# Side-chain substitutions in a minibinder against a TPR protein

The starting design was a 70-residue helical minibinder, modelled with its first two helices lying against a tetratricopeptide repeat (TPR) protein from Actinomycetes. Every structure and every verdict on binding here came from computation, not measurement.

Target sequence: MSDEELRIKLEKLLGQLADNPDDPELYRQIAYTHDGLGLEHEAVPYYEKTLELGASDRRGTWTGYGSTLRVIGRFEDAVKAFDKGLEEFPGDPAMRAFRAMALYNLDRSREAVAELLRVLVDKEQLGGYERAAAYYAENLDETI

Starting binder sequence: MKKFKASDFSDINEAGYAIYALFVMLEKDPKSSALIELLYLTYQNFKDRLPEEVREEVEEIYEEYLKSRQ

Modelled complex:
Amino acid sequence: MSDEELRIKLEKLLGQLADNPDDPELYRQIAYTHDGLGLEHEAVPYYEKTLELGASDRRGTWTGYGSTLRVIGRFEDAVKAFDKGLEEFPGDPAMRAFRAMALYNLDRSREAVAELLRVLVDKEQLGGYERAAAYYAENLDETI
Amino acid sequence: MKKFKASDFSDINEAGYAIYALFVMLEKDPKSSALIELLYLTYQNFKDRLPEEVREEVEEIYEEYLKSRQ
């Protein structure tokens, strides 16, 4: 969808919201549409409102909210958002991976890589890969 | 390094999300030998399930990395 189409969609959604200010689906779509336009700062309050009101797709909404917070540099808030989403959806692989990205942004590199290893291990039995990967996770500061 | 989007990995599996995260981390630390080795190791275990574009970029990153070790 082009930026022009997204702007038209956003105007339509904002008009609908004025008539239906308690509809969580409208807030969710407005948040996603802001993200599609690169207006991540503007998306945040709409994510928060749709989660408060009871978004129908909470898995996707938590994922989008945390990702948007990370993109705008609110890394600690992104981790908190993913943690809340993971309380509702334990083990969600996308949220775990995107949370690890935020942890890496916070210089918690060993923790971030360890979590990525757990995502892969939980879904695949990787044998020798697991041992090699654990070594590199413990030695992230080594150079050649 | 080629910049990828999350949608480049959304249709493959959970390993795709991990590889995407490794690319994002590597953007922050492009010379990290540990991240490059981990990316390649992970890629080797899942390469048949990754888009050709992702495979080509990982192979290029690793080749340049090996050259830098000489």

Binder helix 1 ran across a largely nonpolar surface that included target Phe98, Met101, Leu116 and Leu120. In the following loop, binder Asp29 formed a hydrogen bond with target Tyr104. Helix 2 lay alongside, reaching target Tyr104, Tyr129, Ala133, Tyr136 and Leu140. Each later design was made from, and compared with, the best so far, called the incumbent.

## Valine in place of Asn45

Valine in place of Asn45 was predicted to be strongly destabilizing for binding. The asparagine, in helix 2, had only grazed target Tyr129, and the variant could not be placed reliably. So light a contact did not explain so large a loss.

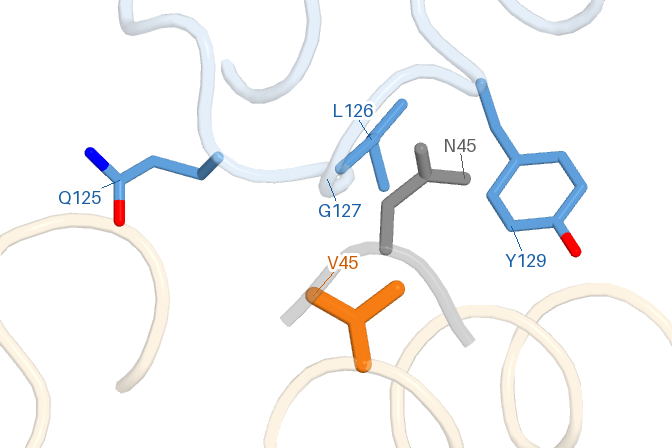
Valine (orange) in place of binder Asn45 (gray), with target Gln125, Leu126, Gly127 and Tyr129 in blue. In every panel, a dashed line is a polar contact in that particular model; the description keeps to bonds found in a majority of the models.

## Valine in place of Thr42

Relative to the incumbent, valine in place of Thr42 made the predicted interaction weaker. This helix 2 threonine had scarcely reached target Leu120, and the new complex was uncertain. Valine exchanges a hydroxyl for a methyl group, but the contacts did not show why that mattered.

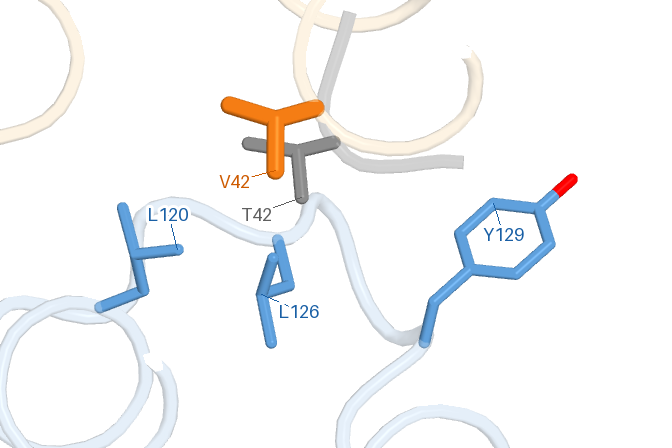
Valine in place of binder Thr42, with target Leu120, Leu126 and Tyr129.

## Lysine in place of Arg69

Carrying lysine in place of Arg69, the binder was expected to attach less firmly. The arginine, in helix 3, had just brushed target Ile144. Lysine preserved the positive charge, and without a dependable model of the complex the cause remained open.

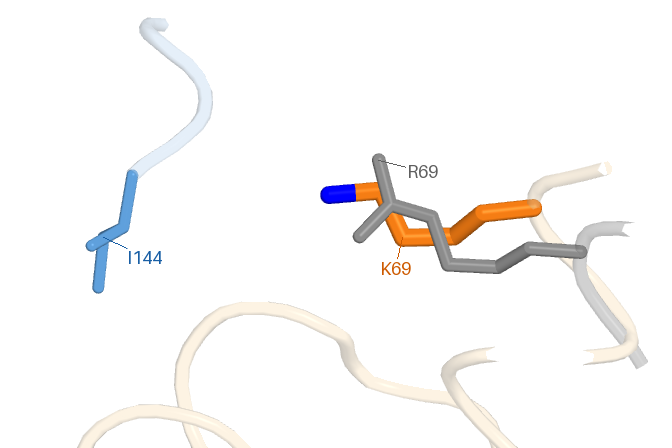
Lysine in place of binder Arg69, with target Ile144.

## Leucine in place of Met25

Leucine in place of Met25 was computed to destabilize binding severely. From helix 1, methionine had reached among target Ala100, Tyr104, Ala112 and Leu116, whereas leucine gave no trustworthy arrangement. Both are hydrophobic, so the site probably favored methionine's long, flexible shape.

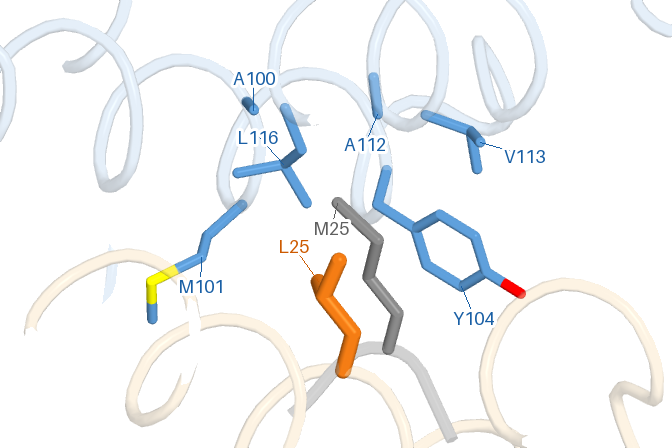
Leucine in place of binder Met25, with target Ala100, Tyr104, Ala112 and Leu116.

## Alanine in place of Leu41

Compared with the incumbent, alanine in place of Leu41 weakened the modelled interaction. The leucine, in helix 2, had rested against target Tyr129 and Ala133. The variant's position was unresolved, but a lone methyl group presumably covered too little of that surface.

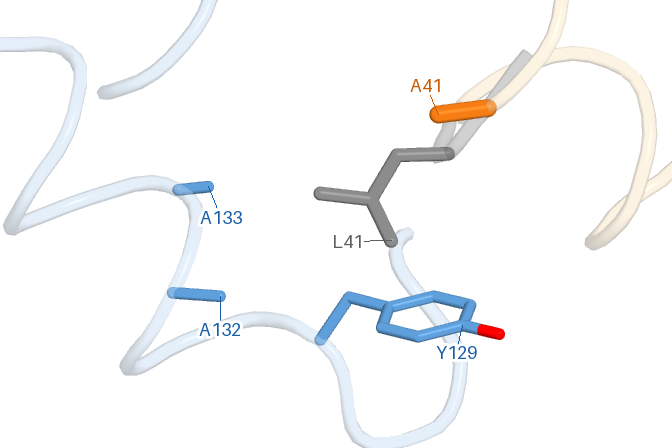
Alanine in place of binder Leu41, with target Tyr129, Ala132 and Ala133.

## Isoleucine in place of Met25

With isoleucine in place of Met25, the binder was predicted to hold far less firmly. No reliable complex emerged to show what became of the contacts around target Tyr104 and Leu116. As with leucine, a shorter, branched chain seemed a poor fit, and the starting design remained the incumbent.

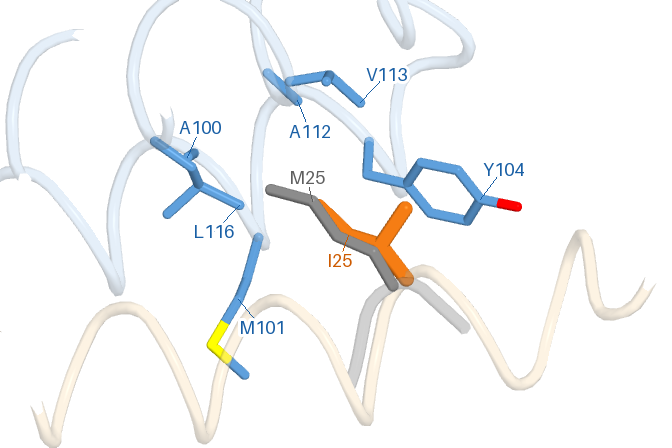
Isoleucine in place of binder Met25, with target Ala100, Tyr104, Ala112 and Leu116.

## Valine in place of Ala18

Valine in place of Ala18 was predicted to stabilize binding, and this design became the incumbent. Alanine, in helix 1, had met only target Leu120, while valine also reached Leu116 and Val119. Its extra methyl groups probably filled spare nonpolar space. Elsewhere, binder Asn13 gained a hydrogen bond to target Gln125, and binder Ala21 met target Ala97.

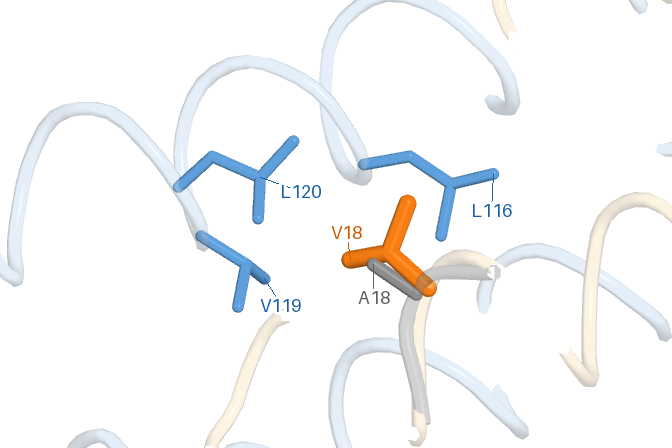
Valine in place of binder Ala18, with target Leu116, Val119 and Leu120.

## Isoleucine in place of Thr42

Relative to the Val18 incumbent, isoleucine in place of Thr42 left the predicted interaction about as strong. Threonine by now lay against target Leu120, and isoleucine did likewise. Binder Ala34 gained contact with target Leu140, while binder Ala21 and Met25 lost target Ala97 and Met101, respectively. These shifts may have offset one another, and threonine stayed.

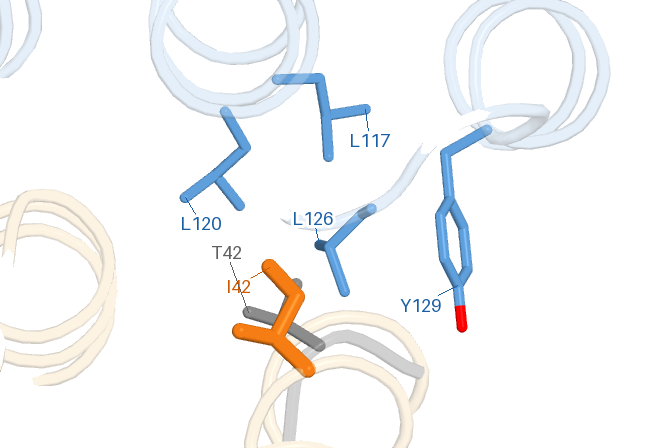
Isoleucine in place of binder Thr42, with target Leu117, Leu120, Leu126 and Tyr129.

## Histidine in place of Phe46

Carrying histidine in place of Phe46, the binder was expected to attach more firmly, and the substitution joined Val18 in the incumbent. Phenylalanine, in helix 2, had made no lasting contact with the target. Histidine lay against target Gln125, in a loop, and formed hydrogen bonds to its backbone and side chain. The gain plausibly came from the ring nitrogens, which offer polar pairing that phenylalanine cannot.

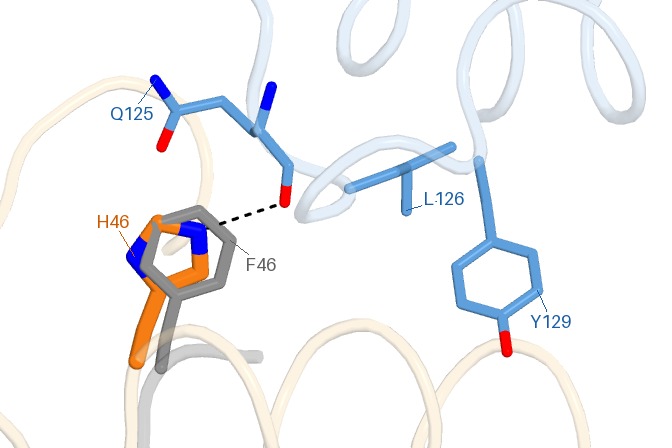
Histidine in place of binder Phe46, with target Gln125, Leu126 and Tyr129.

## Valine in place of Leu38

Valine in place of Leu38 was computed to be roughly neutral for binding and was not kept. Either side chain reached from helix 2 to target Leu117, suggesting that this contact tolerated a smaller hydrophobic residue.

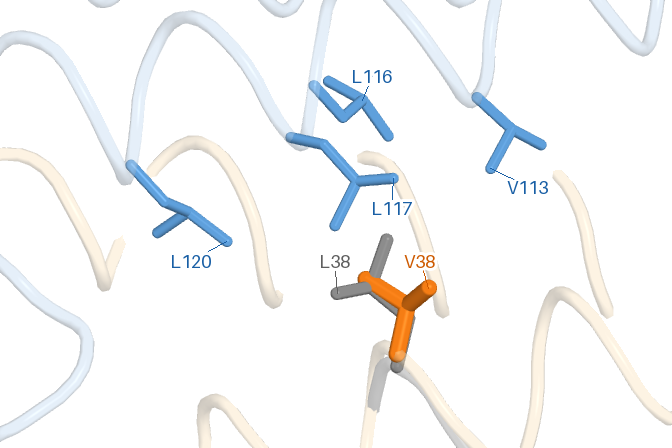
Valine in place of binder Leu38, with target Val113, Leu116, Leu117 and Leu120.

## Glutamine in place of Glu14

Against the incumbent, glutamine in place of Glu14 made the modelled interaction neither clearly stronger nor weaker. This helix 1 position kept target Pro93 and Lys123 and added Gln125, which also formed a hydrogen bond with the backbone of binder Ala15. Removing the charge and adding these contacts apparently brought little net benefit, and glutamate stayed.

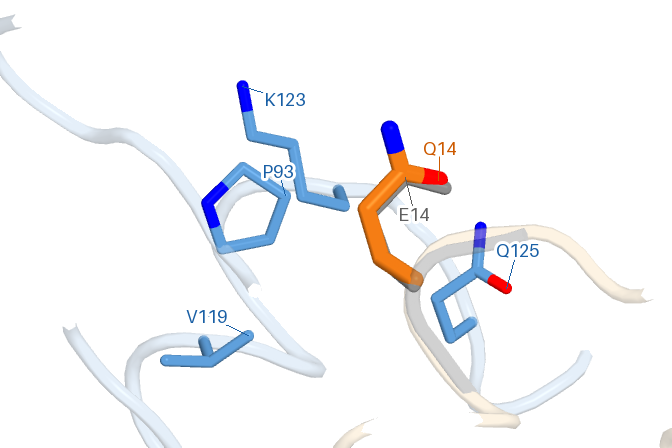
Glutamine in place of binder Glu14, with target Pro93, Lys123 and Gln125.

## Tryptophan in place of Glu14

With tryptophan in place of Glu14, the binder was predicted to attach about as firmly, leaving the incumbent unchanged. The large ring retained target Pro93 and Lys123 and added Val119, Leu120 and Glu124. Binder Leu38 gained target Leu116, and binder His46 formed a hydrogen bond to target Glu124. However, binder Val18 and Thr42 lost target Leu120, while binder Leu41 moved to it from target Leu126. The bulk seemed to redistribute the packing without improving it.

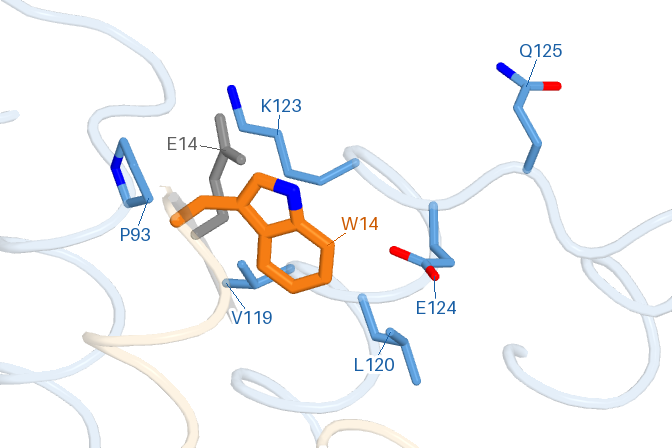
Tryptophan in place of binder Glu14, with target Pro93, Val119, Leu120, Lys123 and Glu124.

## Lysine in place of Leu35

Lysine in place of Leu35 was predicted to be highly destabilizing for binding and was discarded. The helix 2 leucine had leaned on target Tyr104, and the variant found no convincing placement. Lysine may have put a charge where it would be costly to bury.

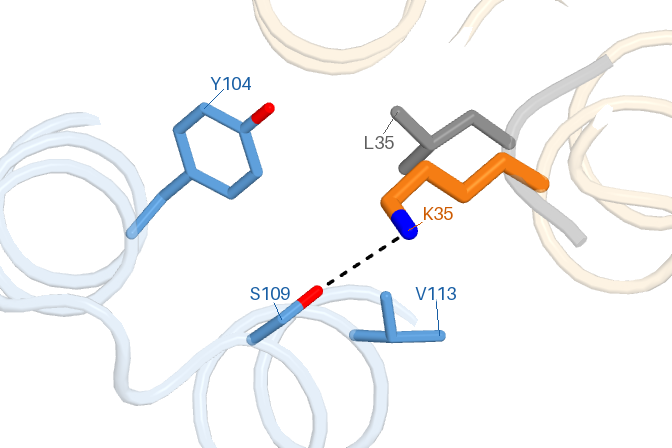
Lysine in place of binder Leu35, with target Tyr104, Ser109 and Val113.

## Glutamine in place of Ala21

Relative to the incumbent, glutamine in place of Ala21 made the computed interaction much weaker, so alanine stayed. Its methyl group, on helix 1, had nestled among target Ala97, Met101 and Leu116. The new complex was uncertain, but a long polar side chain probably could not fit that tight, nonpolar space.

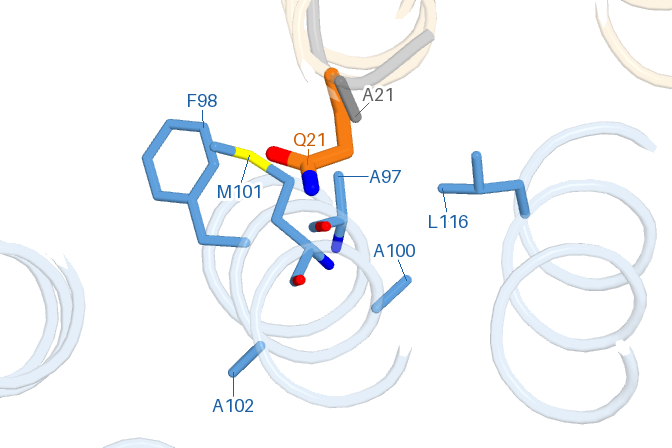
Glutamine in place of binder Ala21, laid onto the earlier design's pose, with target Ala97, Met101 and Leu116.

## Phenylalanine in place of Met25

Carrying phenylalanine in place of Met25, the binder was expected to hold less firmly, and methionine was retained. The ring kept target Ala100, Tyr104 and Leu116, gained Ala112 and Val113, and lost Met101. It reached into the site, but probably conformed to it less well than methionine's flexible chain.

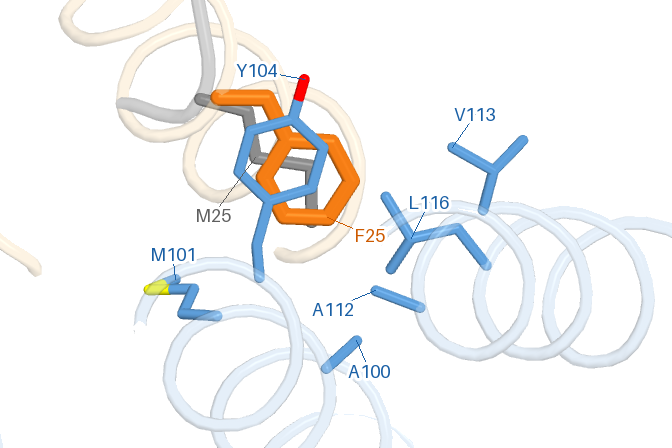
Phenylalanine in place of binder Met25, with target Ala100, Met101, Tyr104, Ala112, Val113 and Leu116.

## Proline in place of Glu14

Proline in place of Glu14 was predicted to be strongly stabilizing for binding and was adopted. It kept target Pro93 and Lys123 and added Gln125. Glutamine had met the same residues and also removed the charge, so neither feature alone explained the gain. Proline's compact ring may have fitted more closely or stiffened the backbone early in helix 1.

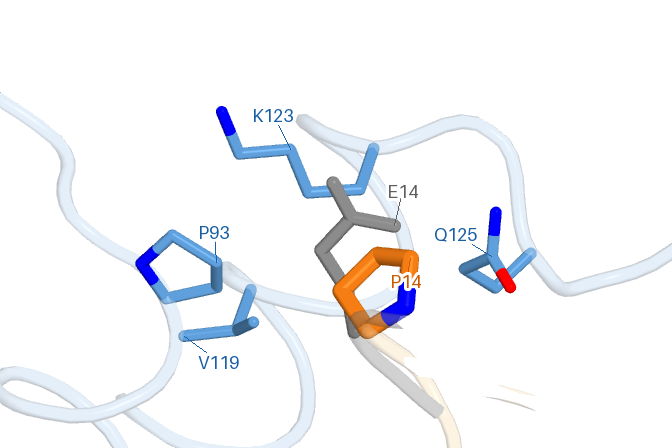
Proline in place of binder Glu14, with target Pro93, Lys123 and Gln125.

## The final design and the target's preferences

The best design of the series combined Pro14, Val18 and His46. Its predicted binding was far better than that of the start, and its interface was modelled with confidence.

Final binder sequence: MKKFKASDFSDINPAGYVIYALFVMLEKDPKSSALIELLYLTYQNHKDRLPEEVREEVEEIYEEYLKSRQ

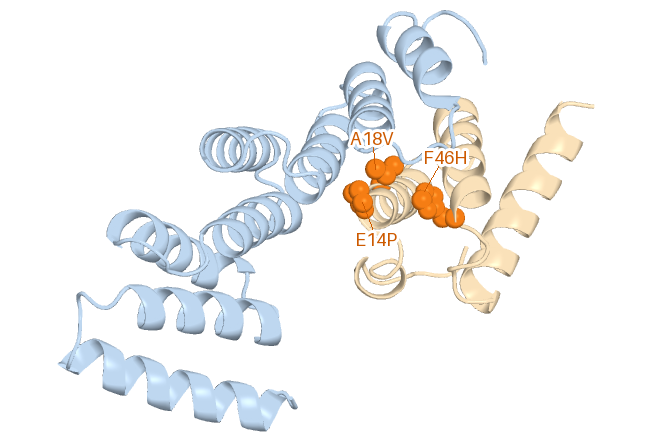
The whole final complex, with the target pale blue, the binder pale orange, and binder Pro14, Val18 and His46 as orange spheres.

The predictions favored a closely fitted nonpolar face on binder helix 1: proline at 14 beside target Pro93, valine at 18 against target Leu116, Val119 and Leu120, a small alanine at 21, and a flexible methionine at 25 reaching target Met101 and Tyr104. Binder Tyr17 and Tyr20 covered target Phe98, and binder Asp29 bonded to target Tyr104, although these positions were never varied.

On helix 2, they favored leucine at 35 and 41, leucine or valine at 38, and threonine or isoleucine at 42. Polar groups suited the target's loop, where binder Asn45 and His46 formed hydrogen bonds to the backbone of target Gly127 and Gln125, respectively.

The substitutions most to be avoided, by these predictions, were glutamine at 21, branched aliphatic chains at 25, lysine at 35 and valine at 45. Phenylalanine at 25, alanine at 41, valine at 42 and lysine at 69 carried smaller but clear penalties. Shape and well-placed hydrogen bonds appeared to matter more than simply touching more of the target.